The target is a bacterial SRPBCC family protein: MTQRSVVHGTFTLERIYPASPERVFSAWADQKSKARWFAIVERWEILEYRLDFQVGGREIWRGGPQGETVHRNETIFRDIVPNRRIIYAYDMFVGDTRHSVSLATVLFEPHAEGTRLTFTEQGAYLDGVSDGPEGRLHGWGVLLDSLTTEVAGGLASG

The starting design is a 77-residue minibinder: KITKEEALEEYKKVASEYDFEGKEKLIEVFEKLLEDGDLKKFAKEFLKVVEKNPKEKREISALISLAFELYFAVKNN

Folding the sequences together gives this model.
Amino acid sequence: MTQRSVVHGTFTLERIYPASPERVFSAWADQKSKARWFAIVERWEILEYRLDFQVGGREIWRGGPQGETVHRNETIFRDIVPNRRIIYAYDMFVGDTRHSVSLATVLFEPHAEGTRLTFTEQGAYLDGVSDGPEGRLHGWGVLLDSLTTEVAGGLASG
Amino acid sequence: KITKEEALEEYKKVASEYDFEGKEKLIEVFEKLLEDGDLKKFAKEFLKVVEKNPKEKREISALISLAFELYFAVKNN
């Protein structure tokens, strides 16, 4: 039997990247770049990743451990200010079960010769099946550290 | 708002909590980054450590994030 409940949570993460706001922003806007830091999950099978980076556009990610239930993230972009701000809503599913609905805000601010990125999520975590705000914060922390590696790769190649 | 010495001490402290090959190299390269400001050189050496330690990629990426944070904190003094 499914317990019906909602936990609401808000969290913010901050990282300093050694690249311009334009470069850091491009890692969110370009499908090839974002796939490297966001979509590829070690030890998971990636079944689908698509990014249509524009207001009203969608980002679809499907994957999971081999032989296990498919995880799915569906994103709709709501506001984009080039090189400064991205706001999107996203849903997370495991199988046919919705785990959460979230609004995410990403800010890109110049910081010395680099960028201060601020990621804020406001989520509704459903029915006791979700990782909750604490688990989601941890997961985004890992992703934002992967973005650091993507940015470092650009520095090393340039 | 920190000195180069304070930044290096903090980096060593946090790095000591992880166990992977090349940790001492990352500390050495971070010290050089604080001395010369050469982010490209630091990135090249960091990525070599990541390549040698694929199972610890997450931990190593967290250490590079910290290095950048500390470097910019020193630079903002």
């Amino acid at each position: 039997m499914t317990q019906r409940s909602v936990v609401h949570g808000t969290f913010t993460l901050e990282r300093i990247y050694p690249a311009s706001p334009e470069r850091v922003f491009s890692a969110w806007a370009d499908q090839k770049s974002k796939a490297r830091w966001f979509a590829i999950v070690e030890r998971w099978e990636i079944l689908e990743y698509r990014l249509d980076f524009q207001v009203g556009g969608r980002e679809i990610w499907r994957g999971g451990p081999q032989g296990e239930t498919v995880h799915r993230n569906e994103t709709i972009f709501r506001d984009i200010v080039p090189n400064r701000r991205i706001i999107y809503a996203y849903d997370m599913f495991v199988g046919d079960t919705r785990h959460s609905v979230s609004l995410a805000t990403v800010l890109f601010e110049p910081h010395a010769e680099g960028t201060r990125l601020t990621f804020t999520e406001q989520g509704a975590y459903l029915d006791g099946v979700s990782d909750g705000p604490e688990g989601r914060l941890h997961g985004w922390g890992v992703l934002l550290d992967s973005l650091t590696t993507e940015v470092a790769g650009g520095l090393a190649s340039g | 708002k920190i000195t180069k010495e304070e930044a290096l001490e903090e980096y060593k402290k946090v790095a000591s909590e992880y166990d992977f090959e090349g940790k001492e190299k990352l500390i050495e390269v971070f010290e050089k980054l604080l001395e010369d400001g050469d982010l490209k050189k630091f990135a090249k050496e960091f990525l070599k450590v990541v390549e040698k330690n694929p199972k610890e990629k997450r931990e190593i990426s967290a250490l590079i994030s910290l290095a950048f944070e500390l470097y910019f904190a020193v630079k903002n003094n």

The binder's third and fourth helices face a target helix around Asp145 to Ala156, along with the strands and loops near the target's Pro18 and His111. All structures and changes in binding described here are computed, not measured. Each variant is compared with the reference, the best design so far.

## Asparagine at 43

With asparagine in place of the binder's Ala43, predicted binding is sharply reduced. Alanine nestles against the target's Ala152, Leu155 and Ala156, whereas the variant has no reliable docked position. A larger, polar amide probably fits this tight, nonpolar patch poorly.

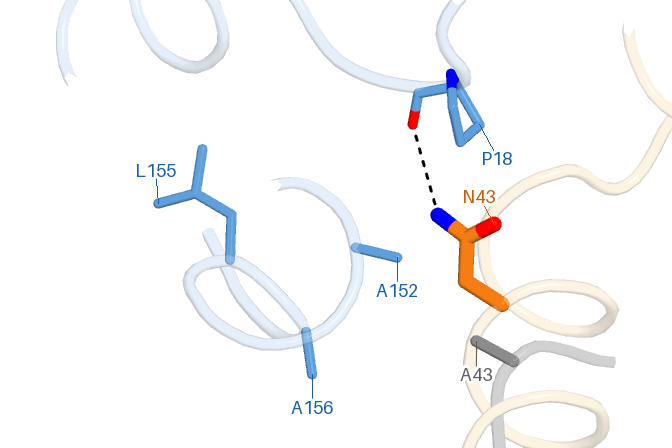
Asparagine in place of Ala43 near Ala152, Leu155 and Ala156, with the old side chain gray, the new one orange and target residues blue. Only one of the repeated predictions is pictured each time, with dashes for its possible hydrogen bonds; the text goes by what most predictions agree on, which may be fewer bonds.

## Three edits on helix 4

Phenylalanine in place of Ser65, tyrosine in place of Phe68 and leucine in place of Phe72 are together predicted to be very harmful. Serine hydrogen-bonds to the target's Asp145 and Thr148, and both original rings rest on its Pro18. The variant's placement is uncertain, and no single edit can be blamed.

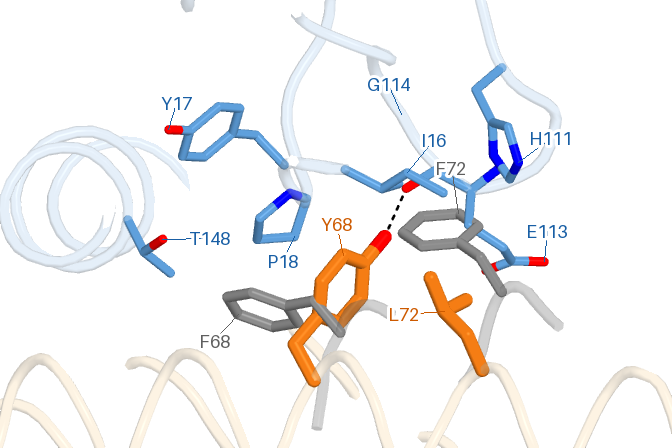
Tyrosine in place of Phe68 and leucine in place of Phe72, near the target's Ile16, Pro18 and Thr148.

## Lysine at 43

Lysine in place of Ala43 is expected to give a weaker binder. It keeps the target's Ala152 and hydrogen-bonds to the backbone of Pro18, but leaves Leu155 and Ala156. The binder's Leu39, Lys40 and Lys44 also lose contacts, again suggesting little room here.

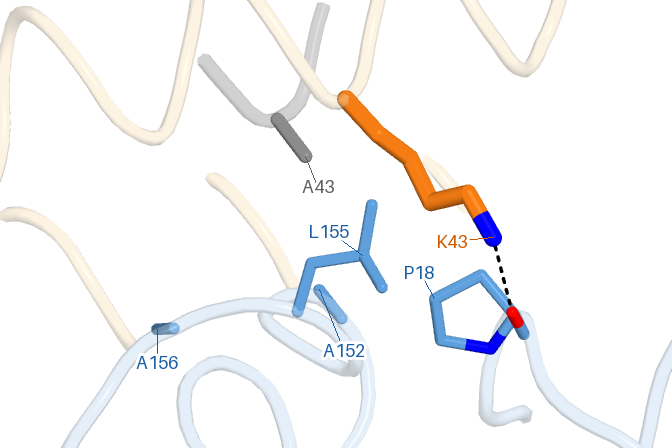
Lysine in place of Ala43, near the target's Pro18, Ala152 and Leu155.

## Position 47

Asparagine in place of Leu47 reduces predicted binding. Leucine only grazes the target helix, and asparagine grazes less of it. Among other shifts, the binder's Ser61 loses its hydrogen bond to the target's Thr149, so leucine may support the surrounding fit.

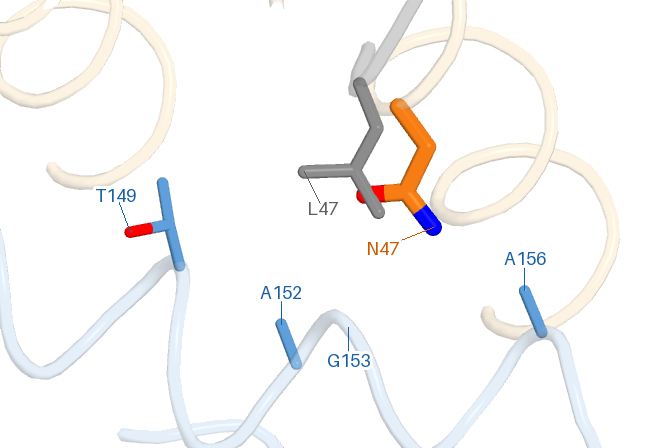
Asparagine in place of Leu47, near the target's Thr149, Gly153 and Ala156.

## Position 39

With lysine in place of Leu39, predicted binding is improved. Lysine's hydrocarbon stem keeps leucine's contact with the target's Pro18, while its charged tip adds a salt bridge to Glu113, the likely source of the gain. This variant becomes the reference.

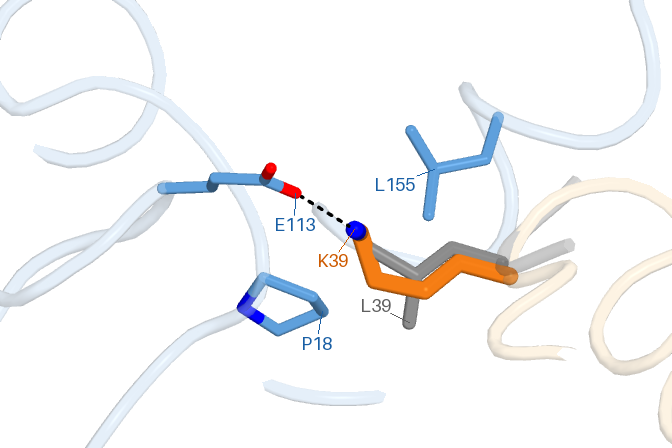
Lysine in place of Leu39, near the target's Pro18 and Glu113.

## Tyrosine at 55

Tyrosine in place of Lys55 is predicted to be helpful. The lysine, in a binder loop, sits near the target's Arg43, which is also positive. Tyrosine lies against that arginine, plausibly trading repulsion for packing. The edit joins Lys39 in the reference.

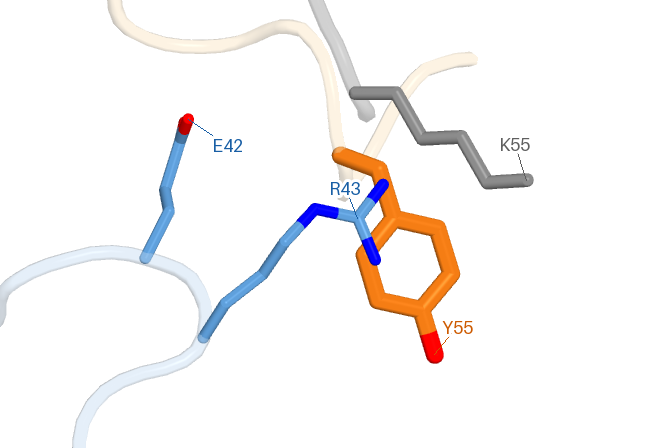
Tyrosine in place of Lys55, near the target's Glu42 and Arg43.

## Position 56

Leucine in place of Glu56 is expected to make a much weaker binder. This loop glutamate only brushes the target's Glu42, and leucine finds no lasting partner. Contacts shift along both binding helices, but do not clearly explain so large a drop.

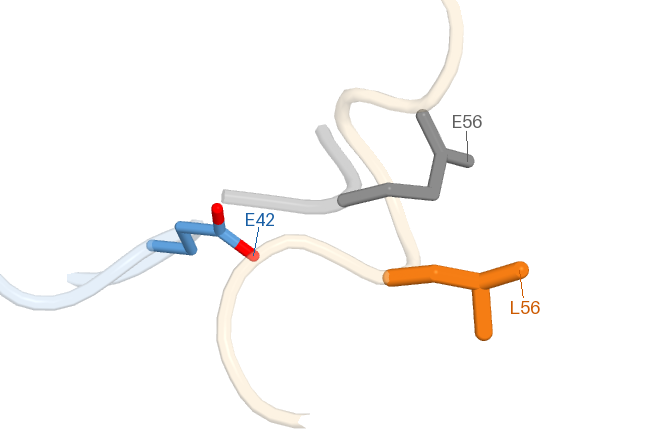
Leucine in place of Glu56, near the target's Glu42.

## Position 40

Predicted binding falls steeply with glutamine in place of Lys40. Lysine lies against the target's Ala156 and Gly158 and hydrogen-bonds to the Gly158 backbone. Glutamine bonds to the backbones of Leu155 and Gly158 but loses the packing. Lysine's long stem, or its charge near the target's C-terminus, may matter more than the added bond.

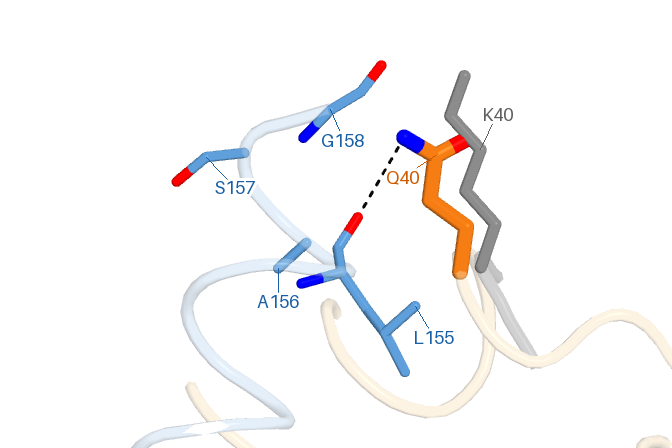
Glutamine in place of Lys40, near the target's Leu155, Ala156 and Gly158.

## Position 61

Leucine in place of Ser61 is predicted to be very harmful. It touches the target's Asp145 and Ser146 but cannot make serine's hydrogen bond to Thr149. The binder's Lys40 and Ala43 also leave the target's Ala156, as though the extra bulk shifts the binder.

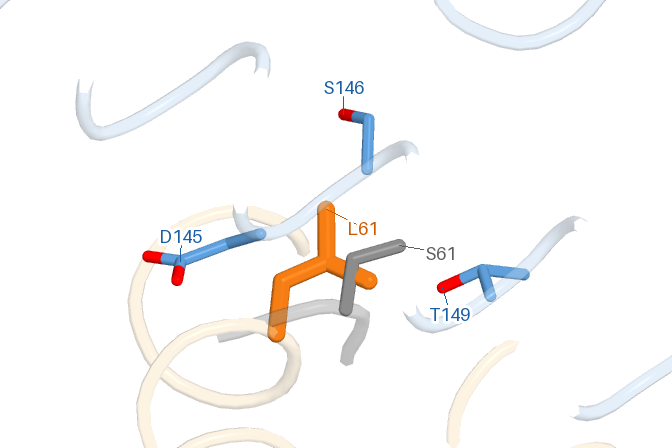
Leucine in place of Ser61, near the target's Asp145, Ser146 and Thr149.

## Positions 65, 68 and 72

Tyrosine in place of Ser65, isoleucine in place of Phe68 and valine in place of Phe72 greatly reduce predicted binding. No dependable docking emerges. Crowding the serine's spot by the target's Asp145 and shrinking either ring over Pro18 could each contribute.

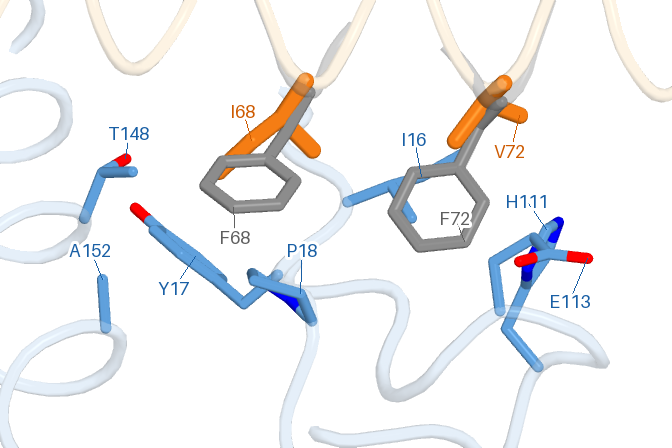
Isoleucine in place of Phe68 and valine in place of Phe72, near the target's Ile16, Pro18 and Thr148.

## Phenylalanine at 55

With phenylalanine in place of Tyr55, predicted binding is essentially unchanged. Either ring lies against the target's Arg43, so the hydroxyl seems dispensable. The reference keeps tyrosine.

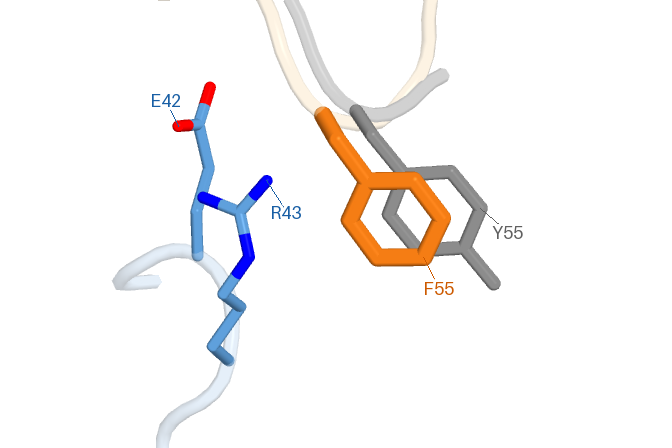
Phenylalanine in place of Tyr55, near the target's Glu42 and Arg43.

## Position 58

Glutamate in place of Arg58 is predicted to be harmless, though no gain. Both touch the target's Val142, suggesting that this contact uses the side chain's stem regardless of charge. Arginine stays.

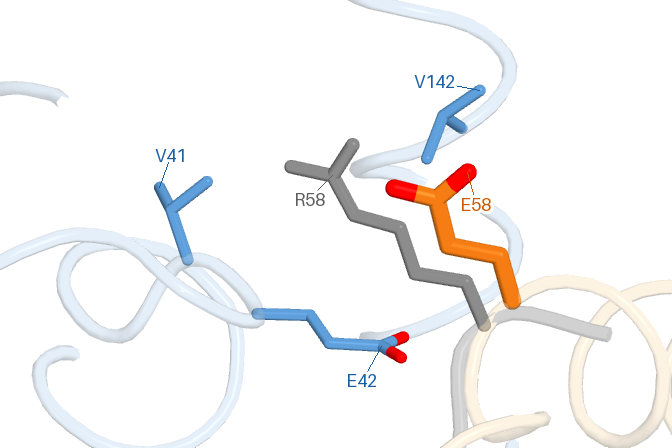
Glutamate in place of Arg58, near the target's Glu42 and Val142.

## Position 68

Histidine in place of Phe68 is expected to give a far weaker binder. Phenylalanine spans the target's Pro18, Thr148 and Ala152, while the variant cannot be placed with confidence. A smaller, more polar ring probably covers this surface poorly.

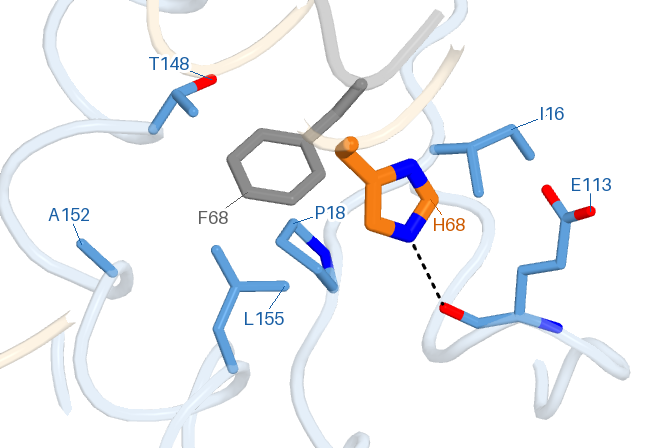
Histidine in place of Phe68, near the target's Pro18, Thr148 and Ala152.

## Position 42

Alanine in place of the binder's Phe42 improves predicted binding. Neither residue keeps contact with the target, so the effect seems indirect. Helix 3 may settle differently: its Ala43 and Leu47 gain the target's Ala152, while its Phe46 loses that contact. The edit is carried forward.

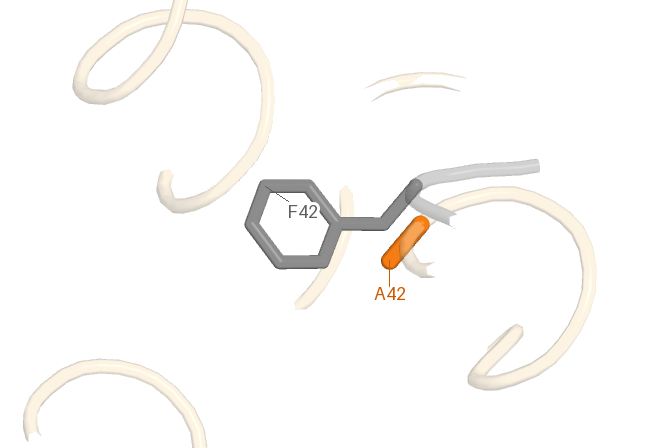
Alanine in place of the binder's Phe42, with no target residue close enough to draw.

## Positions 56, 57 and 69

Glutamine in place of Glu56, glutamate in place of Lys57 and arginine in place of Glu69 together reduce predicted binding. The first two have little or no target contact. Arginine packs against the target's Arg15 and Ile16, but brings like charges together. That repulsion is a plausible cause, though not an isolated one.

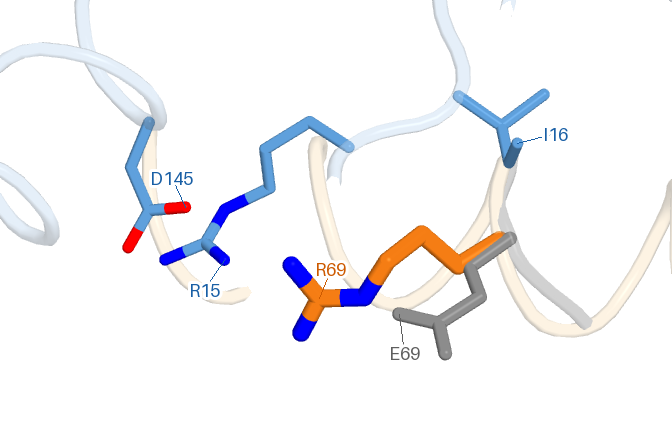
Arginine in place of Glu69, near the target's Arg15 and Ile16.

## Positions 44, 47 and 55

Arginine in place of Lys44, lysine in place of Leu47 and phenylalanine in place of Tyr55 are predicted to be very harmful in combination. Position 44 loses the target's Ala156, position 47 loses Ala152, and the ring now only skims Arg43. Since phenylalanine alone was neutral in an earlier reference, suspicion falls mainly on the two helix 3 edits.

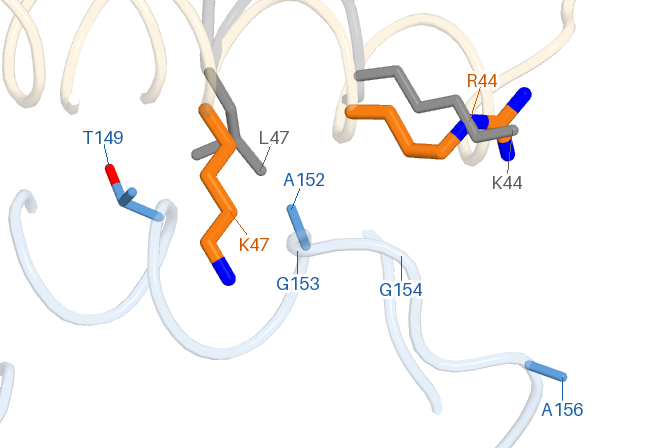
Arginine in place of Lys44 and lysine in place of Leu47, near the target's Ala152, Gly153 and Ala156.

## Positions 14, 17 and 64

Alanine in place of Val14, lysine in place of Glu17 and leucine in place of Ile64 are expected to make a stronger binder. The first two, on helix 1, make no steady target contact. Leucine touches the target's Thr148 more lightly than isoleucine did, while the binder's Phe68 gains that contact. Alanine and leucine suit helices better than the residues they replace, which may help, but credit cannot be divided. All three enter the reference.

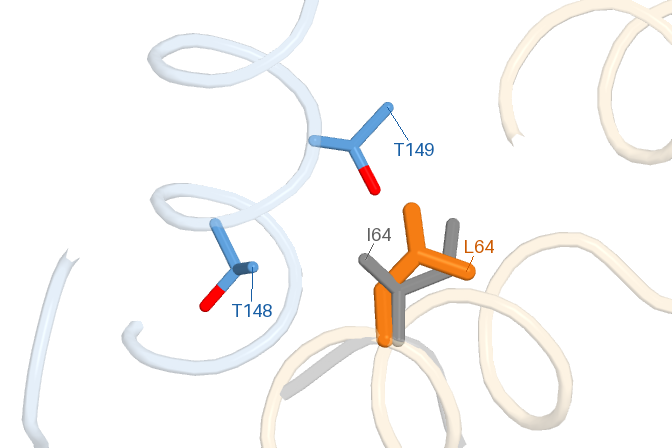
Leucine in place of Ile64, near the target's Thr148 and Thr149.

## Position 64

With threonine in place of Leu64, predicted binding is greatly reduced. Threonine sits more firmly against the target's Thr148, yet the binder's Ala43, Lys44 and Leu47 lose contacts with the target's Leu155, Ala156 and Ala152, respectively. Leucine may serve mainly to support the binder's own helices.

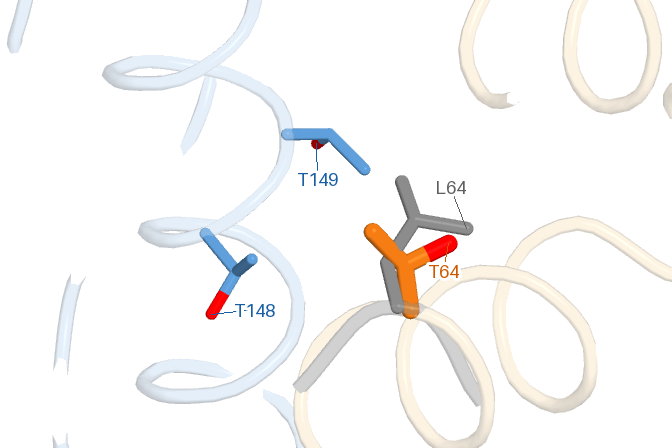
Threonine in place of Leu64, near the target's Thr148 and Thr149.

## What the target wants

The best design carries Ala14, Lys17, Lys39, Ala42, Tyr55 and Leu64, and is expected to bind far more strongly than the start: KITKEEALEEYKKAASKYDFEGKEKLIEVFEKLLEDGDKKKAAKEFLKVVEKNPYEKREISALLSLAFELYFAVKNN

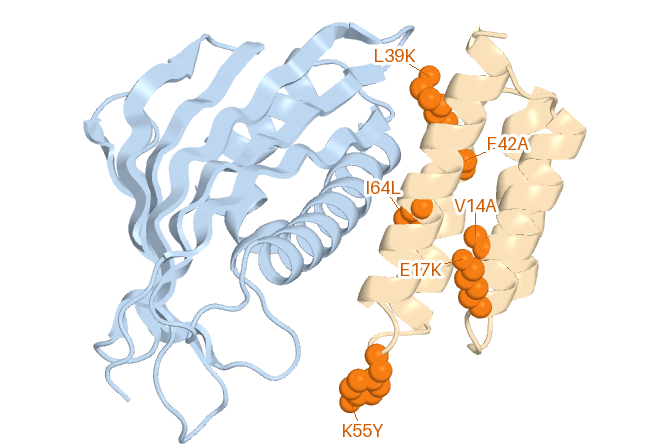
The final complex, with the target pale blue, the binder pale orange and side chains that differ from the start as orange spheres.

On binder helix 3, the predictions favor a small alanine at 43 against the target's Ala152 and Leu155, with leucine at 47 and lysine at 40 reaching the target's Ala156. Lysine at 39 both covers the target's Pro18 and pairs with its Glu113. Away from direct contact, alanine is preferred to phenylalanine at binder position 42, and leucine to threonine at 64.

On helix 4, they favor serine at 61, hydrogen-bonded to the target's Thr149, and phenylalanine at 68 over its Pro18 and Thr148. Ser65 and Phe72 also carry the interface, though they change only in groups. In the loop, an uncharged ring at 55 suits the target's Arg43, while position 58 tolerates either charge.

The predictions argue against bulk at binder positions 43 and 61, polar replacements at 47 and 68, leucine at 56, and probably positive charges facing the target's arginines. An added contact is a poor guide when the surrounding packing suffers.